# Interface chemistry of a minibinder against Rhynchosporium altered inheritance of mitochondria protein 41

A surface that mixes hydrocarbon with charge poses a problem for any binder: covering the nonpolar groups releases water, but covering the neighboring acids and bases costs them their hydration. The site considered here, on altered inheritance of mitochondria protein 41 from Rhynchosporium, is such a surface, built from helices and adjoining loops.

Target sequence, which may be a single domain of the protein: MRNKDTVRLRVVRSLLAQAKRASETKPIETDAQMLKVLTQNINANRDAAEEFTKSGRADLAEKEDQERAIMDEYKDSVPKVGEADLAAVRERIELVLKQLQEQLGGEFKRETVKVGDVLKRVLEGKEGEEILGKFERGEVVKVLMPMLKGTK

Starting minibinder, 82 residues: SSEFDEEQEELYQLFNEVLDAIKAGDEEKAAELLARLLSRAPKNPNLLRAFPRLLLMLGNGEDVSESSDEDAREEFKAYISQ

All structures are computed, and the effect of each edit is deduced from how the predicted interface is rated, not from measurement.

At the start, binder helix 2 lies against target R8, L9, V12, K20 and Y74, while helix 3 covers target L15, L16, I28, E29, M34, Y74 and V78. Every edit is made in the binder. Each trial is compared with the best design so far, called the reference, and only favorable trials are carried forward.

## The helix 3 face and its surroundings

Trial 1 combines E to K at position 27, L to V at position 48 and P to V at position 52, and is computed to be unfavorable. In the reference, binder E27 forms a salt bridge with target K20, while L48 and P52 rest on target Y74 and V78, respectively. The variant cannot be placed reliably. Reversing the charge beside a lysine and shortening a packing side chain are both plausible costs.

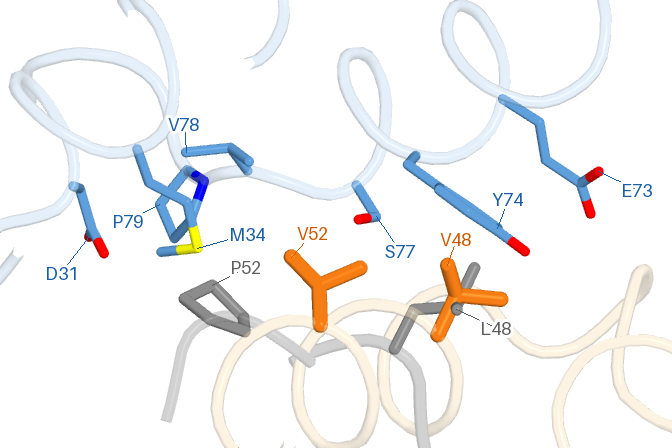
P to V at position 52 and L to V at position 48, with old side chains in gray, new ones in orange and target residues, including Y74 and V78, in blue. Each close-up shows one of several predicted models, with close polar atoms joined by dashes; the text goes by what most predictions agree on, which may be fewer bonds.

In trial 2, P to L at position 52 with L to I at position 55 is computed to be favorable, and both edits enter the reference. Where proline touched target V78, L52 meets target M34 and Y74. Binder I55 keeps target L15 and L16 and exchanges M34 for V12. Binder S39 gains a hydrogen bond to target D5, and R49 a salt bridge to target D31, although binder L34 and F51 lose packing. Leucine may fill this nonpolar space, and suit a helix, better than proline, but neither edit is tested alone.

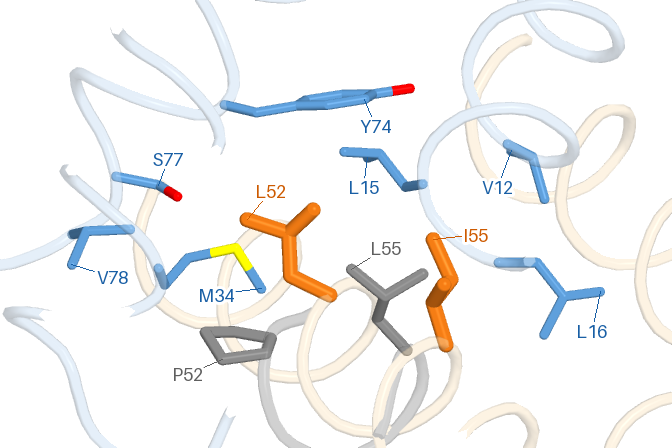
P to L at position 52 and L to I at position 55, with target V12, L15, L16, M34 and Y74.

Trial 3, A to K at position 35 with L to Y at position 56, is computed to be strongly unfavorable. Binder A35 had fitted against target R8 and L9, and L56 against target I28 and M34. No dependable arrangement emerges for the variant. Both replacements add bulk, and the lysine would also bring positive charge toward an arginine.

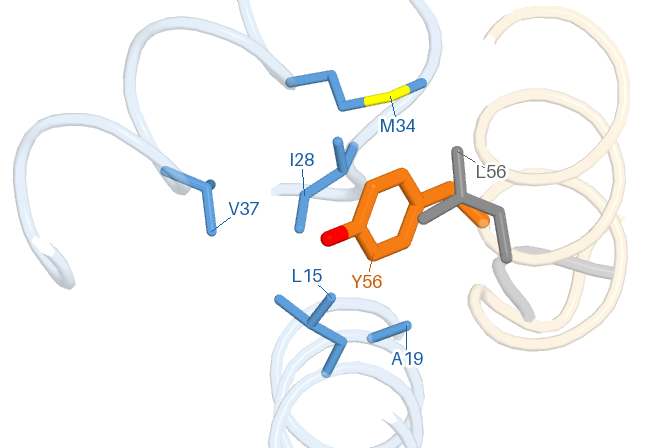
L to Y at position 56, with target L15, A19, I28 and M34.

## Helix 2 and the adjoining loop

Trial 4 makes a single edit, A to L at position 35, which is computed to be strongly unfavorable. The binder's placement again becomes uncertain. Since leucine is uncharged, size is the likely difficulty: in this arrangement, the space against target R8 and L9 appears to hold little more than a methyl group.

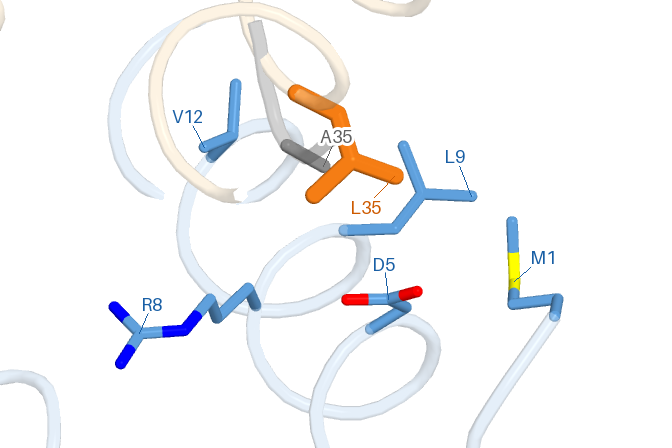
A to L at position 35, with target D5, R8, L9 and V12.

Trial 5 joins A to K at position 35, S to E at position 39 and K to F at position 43, a set computed to be strongly unfavorable. The edits remove the serine that hydrogen-bonds to target D5 and the lysine that pairs with target E73, and the new contacts are too uncertain to describe. Crowding at position 35 could suffice as an explanation, so the value of those polar contacts remains open.

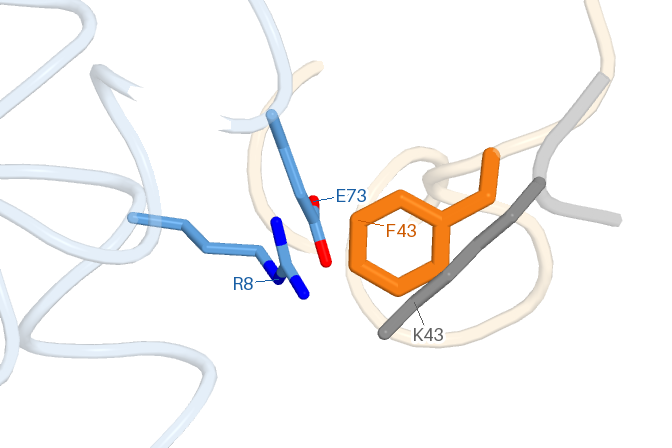
K to F at position 43, with target R8 and E73 and the variant superimposed on the earlier design's pose.

In trial 6, E to Y at position 27 and E to D at position 28 are together computed to be strongly unfavorable. Binder Y27 still touches target K20, but loses the glutamate's salt bridge to it and the packing against target L16. Binder D28 gives up a faint contact with target R13, and P45 leaves target S77. Lost charge pairing may contribute, though the edits cannot be separated.

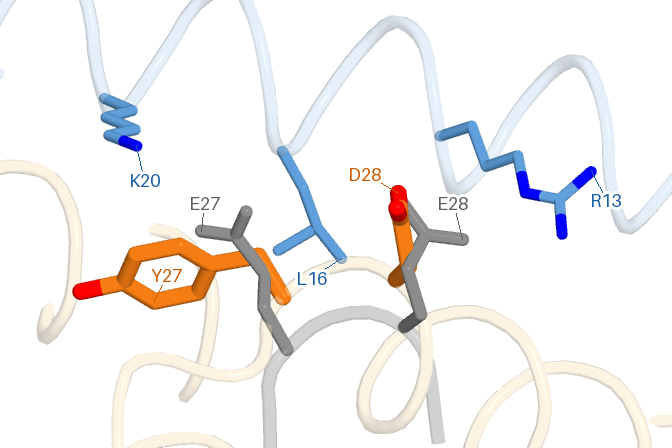
E to Y at position 27 and E to D at position 28, with target R13, L16 and K20.

Trial 7, L to M at position 38, is computed to be favorable and becomes the reference. The leucine reached only target Y74, whereas methionine also reaches target R8 and V12. Binder F51 returns to target Y74, and R49 settles against target S77. The longer, unbranched side chain probably spans the gap between target helices more easily.

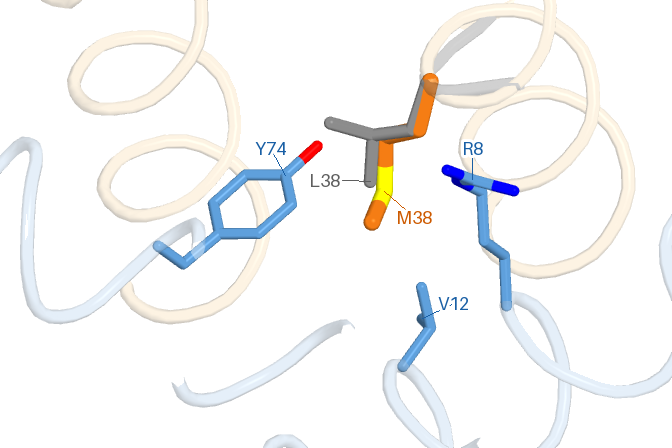
L to M at position 38, with target R8, V12 and Y74.

Trial 8, P to E at position 42, is computed to be neutral and is not retained. The loop proline had no consistent partner. Glutamate forms a salt bridge with target R8 but also approaches the like charge of target E73, while binder M38 loses target V12. The gains and costs seem to cancel.

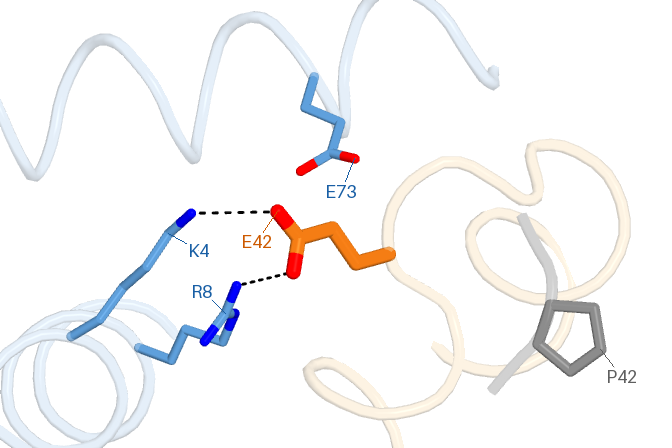
P to E at position 42, with target K4, R8 and E73 and the old binder superimposed on the new pose.

## Around target R8, E73 and Y74

Trial 9 combines P to E at position 42, L to K at position 48, F to I at position 51 and L to M at position 56. The set is computed to be favorable, and all four edits are carried forward. Binder K48 preserves the leucine's packing against target E73, Y74 and S77 and adds a salt bridge to that glutamate. Binder M56 keeps target I28 and M34, E42 only grazes target R8, and I51 lacks the phenylalanine's contact with target Y74. Lysine's hydrocarbon stem and charged tip plausibly suit this mixed patch, although the gain belongs to the whole set.

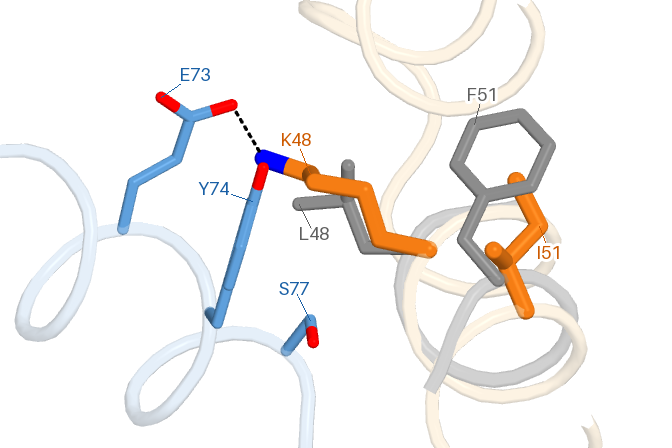
L to K at position 48 and F to I at position 51, with target E73, Y74 and S77.

In trial 10, E to D at position 27 with M to Y at position 38 is computed to be strongly unfavorable. Binder D27 maintains the salt bridge to target K20. Binder Y38 keeps target R8 and Y74 and adds a hydrogen bond to target E73, but binder K48 loses its salt bridge there and its packing against target Y74. The rigid ring may make its new contact at the lysine's expense.

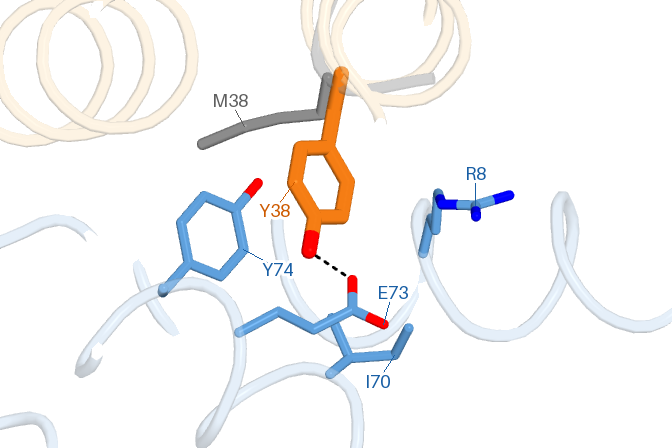
M to Y at position 38, with target R8, I70, E73 and Y74.

Trial 11, S to E at position 39, is computed to be neutral, leaving the reference unchanged. Serine's contact with target R8 gives way to an acid close to target D5. Binder M38 regains target V12, which may offset the repulsion, while binder E28 loses its pairing with target R13.

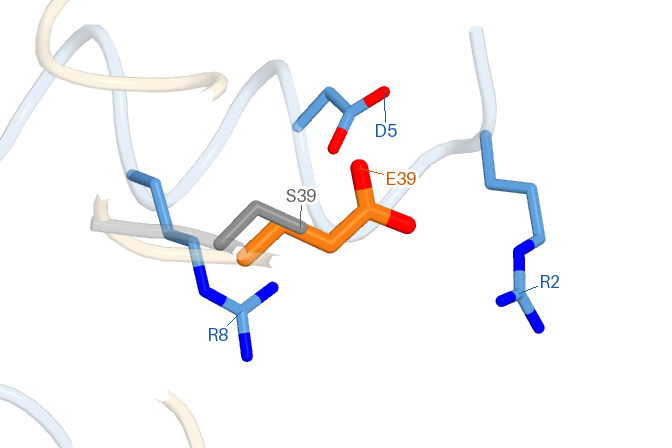
S to E at position 39, with target R2, D5 and R8.

## The rim and the patch around target V12

The edit in trial 12, A to Y at position 31, is computed to be neutral and is set aside. Alanine only brushed target L9 and V12, whereas tyrosine lies across target V12, R13 and L16. Binder E27 loses its salt bridge to target K20, perhaps cancelling the benefit of the added packing.

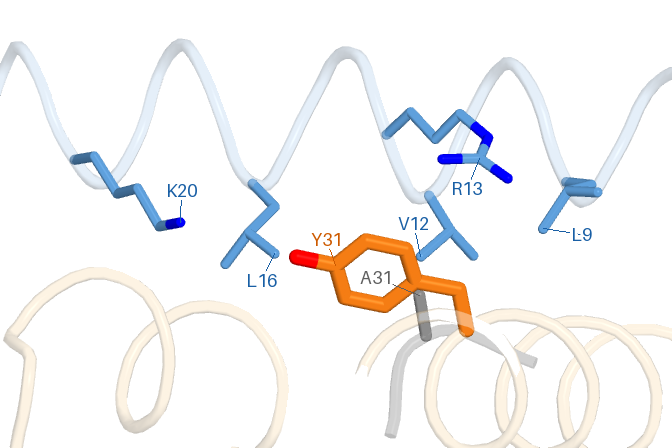
A to Y at position 31, with target V12, R13, L16 and K20.

Trial 13 makes E to D at position 28, P to D at position 45 and N to S at position 60. The combination is computed to be neutral and is not kept. Binder D28 still pairs with target R13, and D45 sits more firmly on target S77. Binder S60 trades packing against target P27 for glancing contacts with target A19, S23 and I28. These peripheral positions appear to tolerate small polar residues.

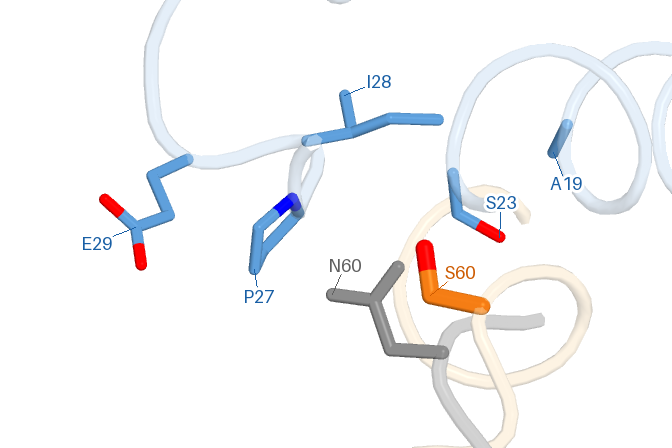
N to S at position 60, with target A19, S23, P27 and I28.

In trial 14, L to A at position 34 with R to L at position 53 is computed to be unfavorable. Binder A34 scarcely reaches target V12, which the leucine had covered, while L53 touches target M34 as the arginine did. Thinner packing, or the loss of a positive charge near target E29 and D31, may outweigh gains such as a hydrogen bond from binder S39 to target R8.

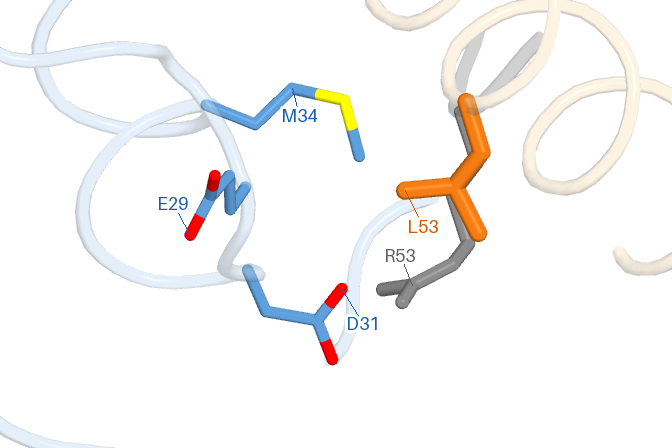
R to L at position 53, with target E29, D31 and M34.

Trial 15 brings together L to K at position 34, E to K at position 42, I to K at position 55 and L to F at position 58, and is computed to be strongly unfavorable. In the reference, binder L34, I55 and L58 cover target V12, L15 and L16, respectively. The variant yields no trustworthy complex. Burying lysines against this nonpolar patch would probably be costly, and binder K42 could also repel target R8.

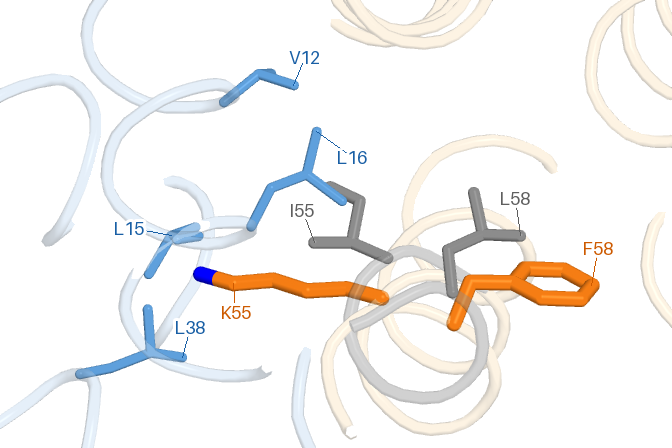
I to K at position 55 and L to F at position 58, with target V12, L15 and L16 and the variant superimposed on the earlier design's pose.

## Across both contact helices

Trial 16 combines A to E at position 31, L to A at position 47 and I to D at position 51. It is computed to be favorable and becomes the reference. Binder E31 forms a salt bridge with target R13, and D51 packs against and hydrogen-bonds to target Y74, where isoleucine had no stable contact. Position 47 stays out of contact. The binder also shifts: its M38 gains target L9 and V12, its L34 leaves target V12, and its E27 and E28 lose their salt bridges. The gain may reflect this repositioning as much as either new polar pairing.

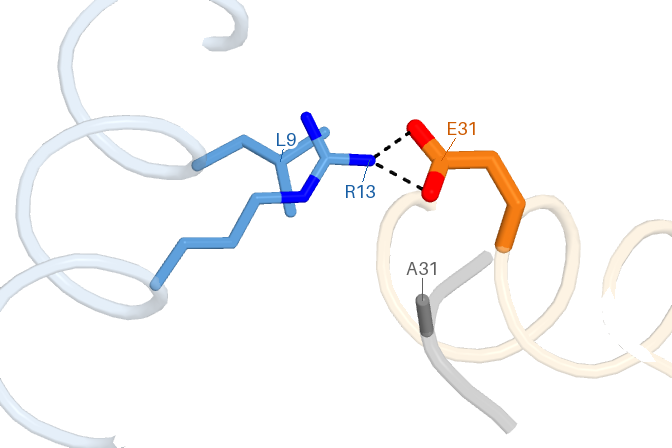
A to E at position 31, with target L9 and R13 and the old binder superimposed on the new pose.

In trial 17, E to Q at position 31, A to L at position 35, K to M at position 48 and G to E at position 59 are jointly computed to be unfavorable. Binder Q31 reduces the salt bridge with target R13 to a hydrogen bond, while M48 keeps the lysine's packing. Binder L35 now fits against target M1 and L9, suggesting that the shift has made room. Binder E59 adds packing and a hydrogen bond to the backbone of target I28, but lies near target E29, and binder N60 loses its own bond to that backbone. Binder E42 also parts from target K4, so poorer charge matching is a possible cause.

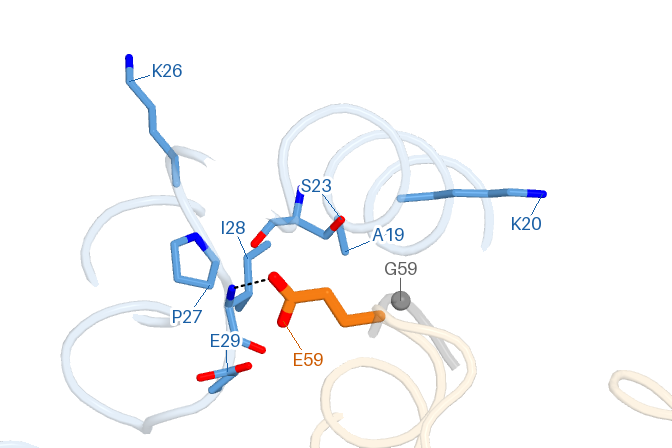
G to E at position 59, with target A19, S23, P27, I28 and E29.

Trial 18, P to S at position 45 with L to M at position 58, is computed to be unfavorable. Binder S45 makes a marginal new contact with target S77, and M58 retains target L16. Elsewhere, binder E42 loses a salt bridge to target R2, and I55 loses target V12. The contacts at the edited positions do not explain the result.

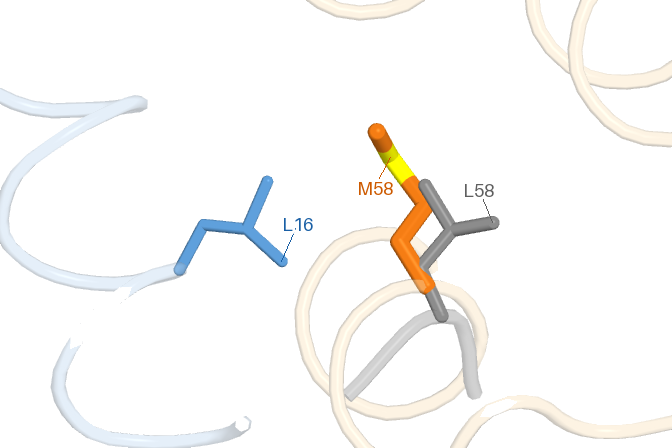
L to M at position 58, with target L16.

In trial 19, E to S at position 31 with L to Y at position 52 is computed to be strongly unfavorable. The binder's position can no longer be assigned with confidence. Serine cannot reproduce the salt bridge to target R13, and tyrosine may be too large for the leucine's place against target M34 and Y74.

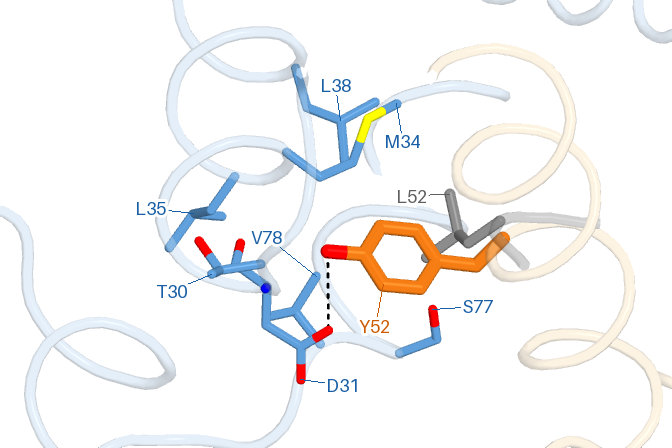
L to Y at position 52, with target D31, M34, S77 and V78.

## The assembled interface

The best design overall comes from trial 16 and accumulates the edits of trials 2, 7, 9 and 16. Relative to the start it is computed to be strongly favorable, and its interface is predicted with confidence.

Final sequence: SSEFDEEQEELYQLFNEVLDAIKAGDEEKAEELLARLMSRAEKNPNAKRADLRLIMMLGNGEDVSESSDEDAREEFKAYISQ

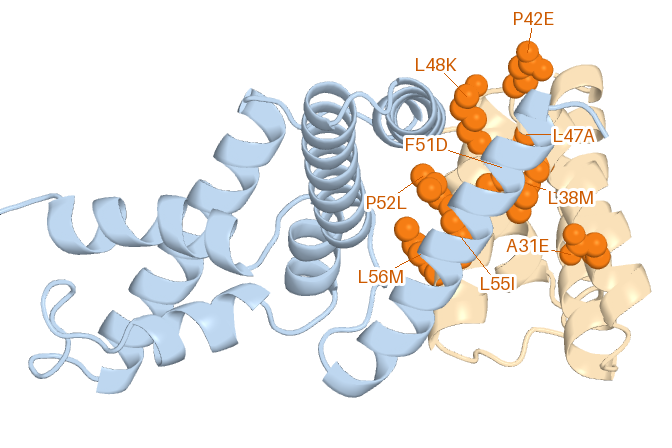
The final complex, with the target in pale blue, the binder in pale orange and side chains that differ from the start as orange spheres.

The predictions favor a center of medium-sized nonpolar side chains. Binder L34 and M38 together cover target R8, L9 and V12, while binder L52, I55, M56 and L58 extend over target V12, L15, L16, M34 and Y74. Of the retained edits, only methionine at position 38 shows a benefit on its own.

Around that center they favor matched polar groups: acids at binder positions 31 and 42, facing target R13 and target R2 and K4, respectively, and arginine at position 49, facing target D31. Binder K48 lies along target E73, Y74 and S77. Binder D51, N60 and Y79 hydrogen-bond, in that order, to target Y74, the target I28 backbone and target D31.

The predictions disfavor bulk at binder position 35, most clearly when it faces target R8 and L9. On the weaker evidence of combined edits, they also argue against tyrosine at positions 38, 52 and 56, lysine at positions 34 and 55, and replacing an acid that pairs with a target base.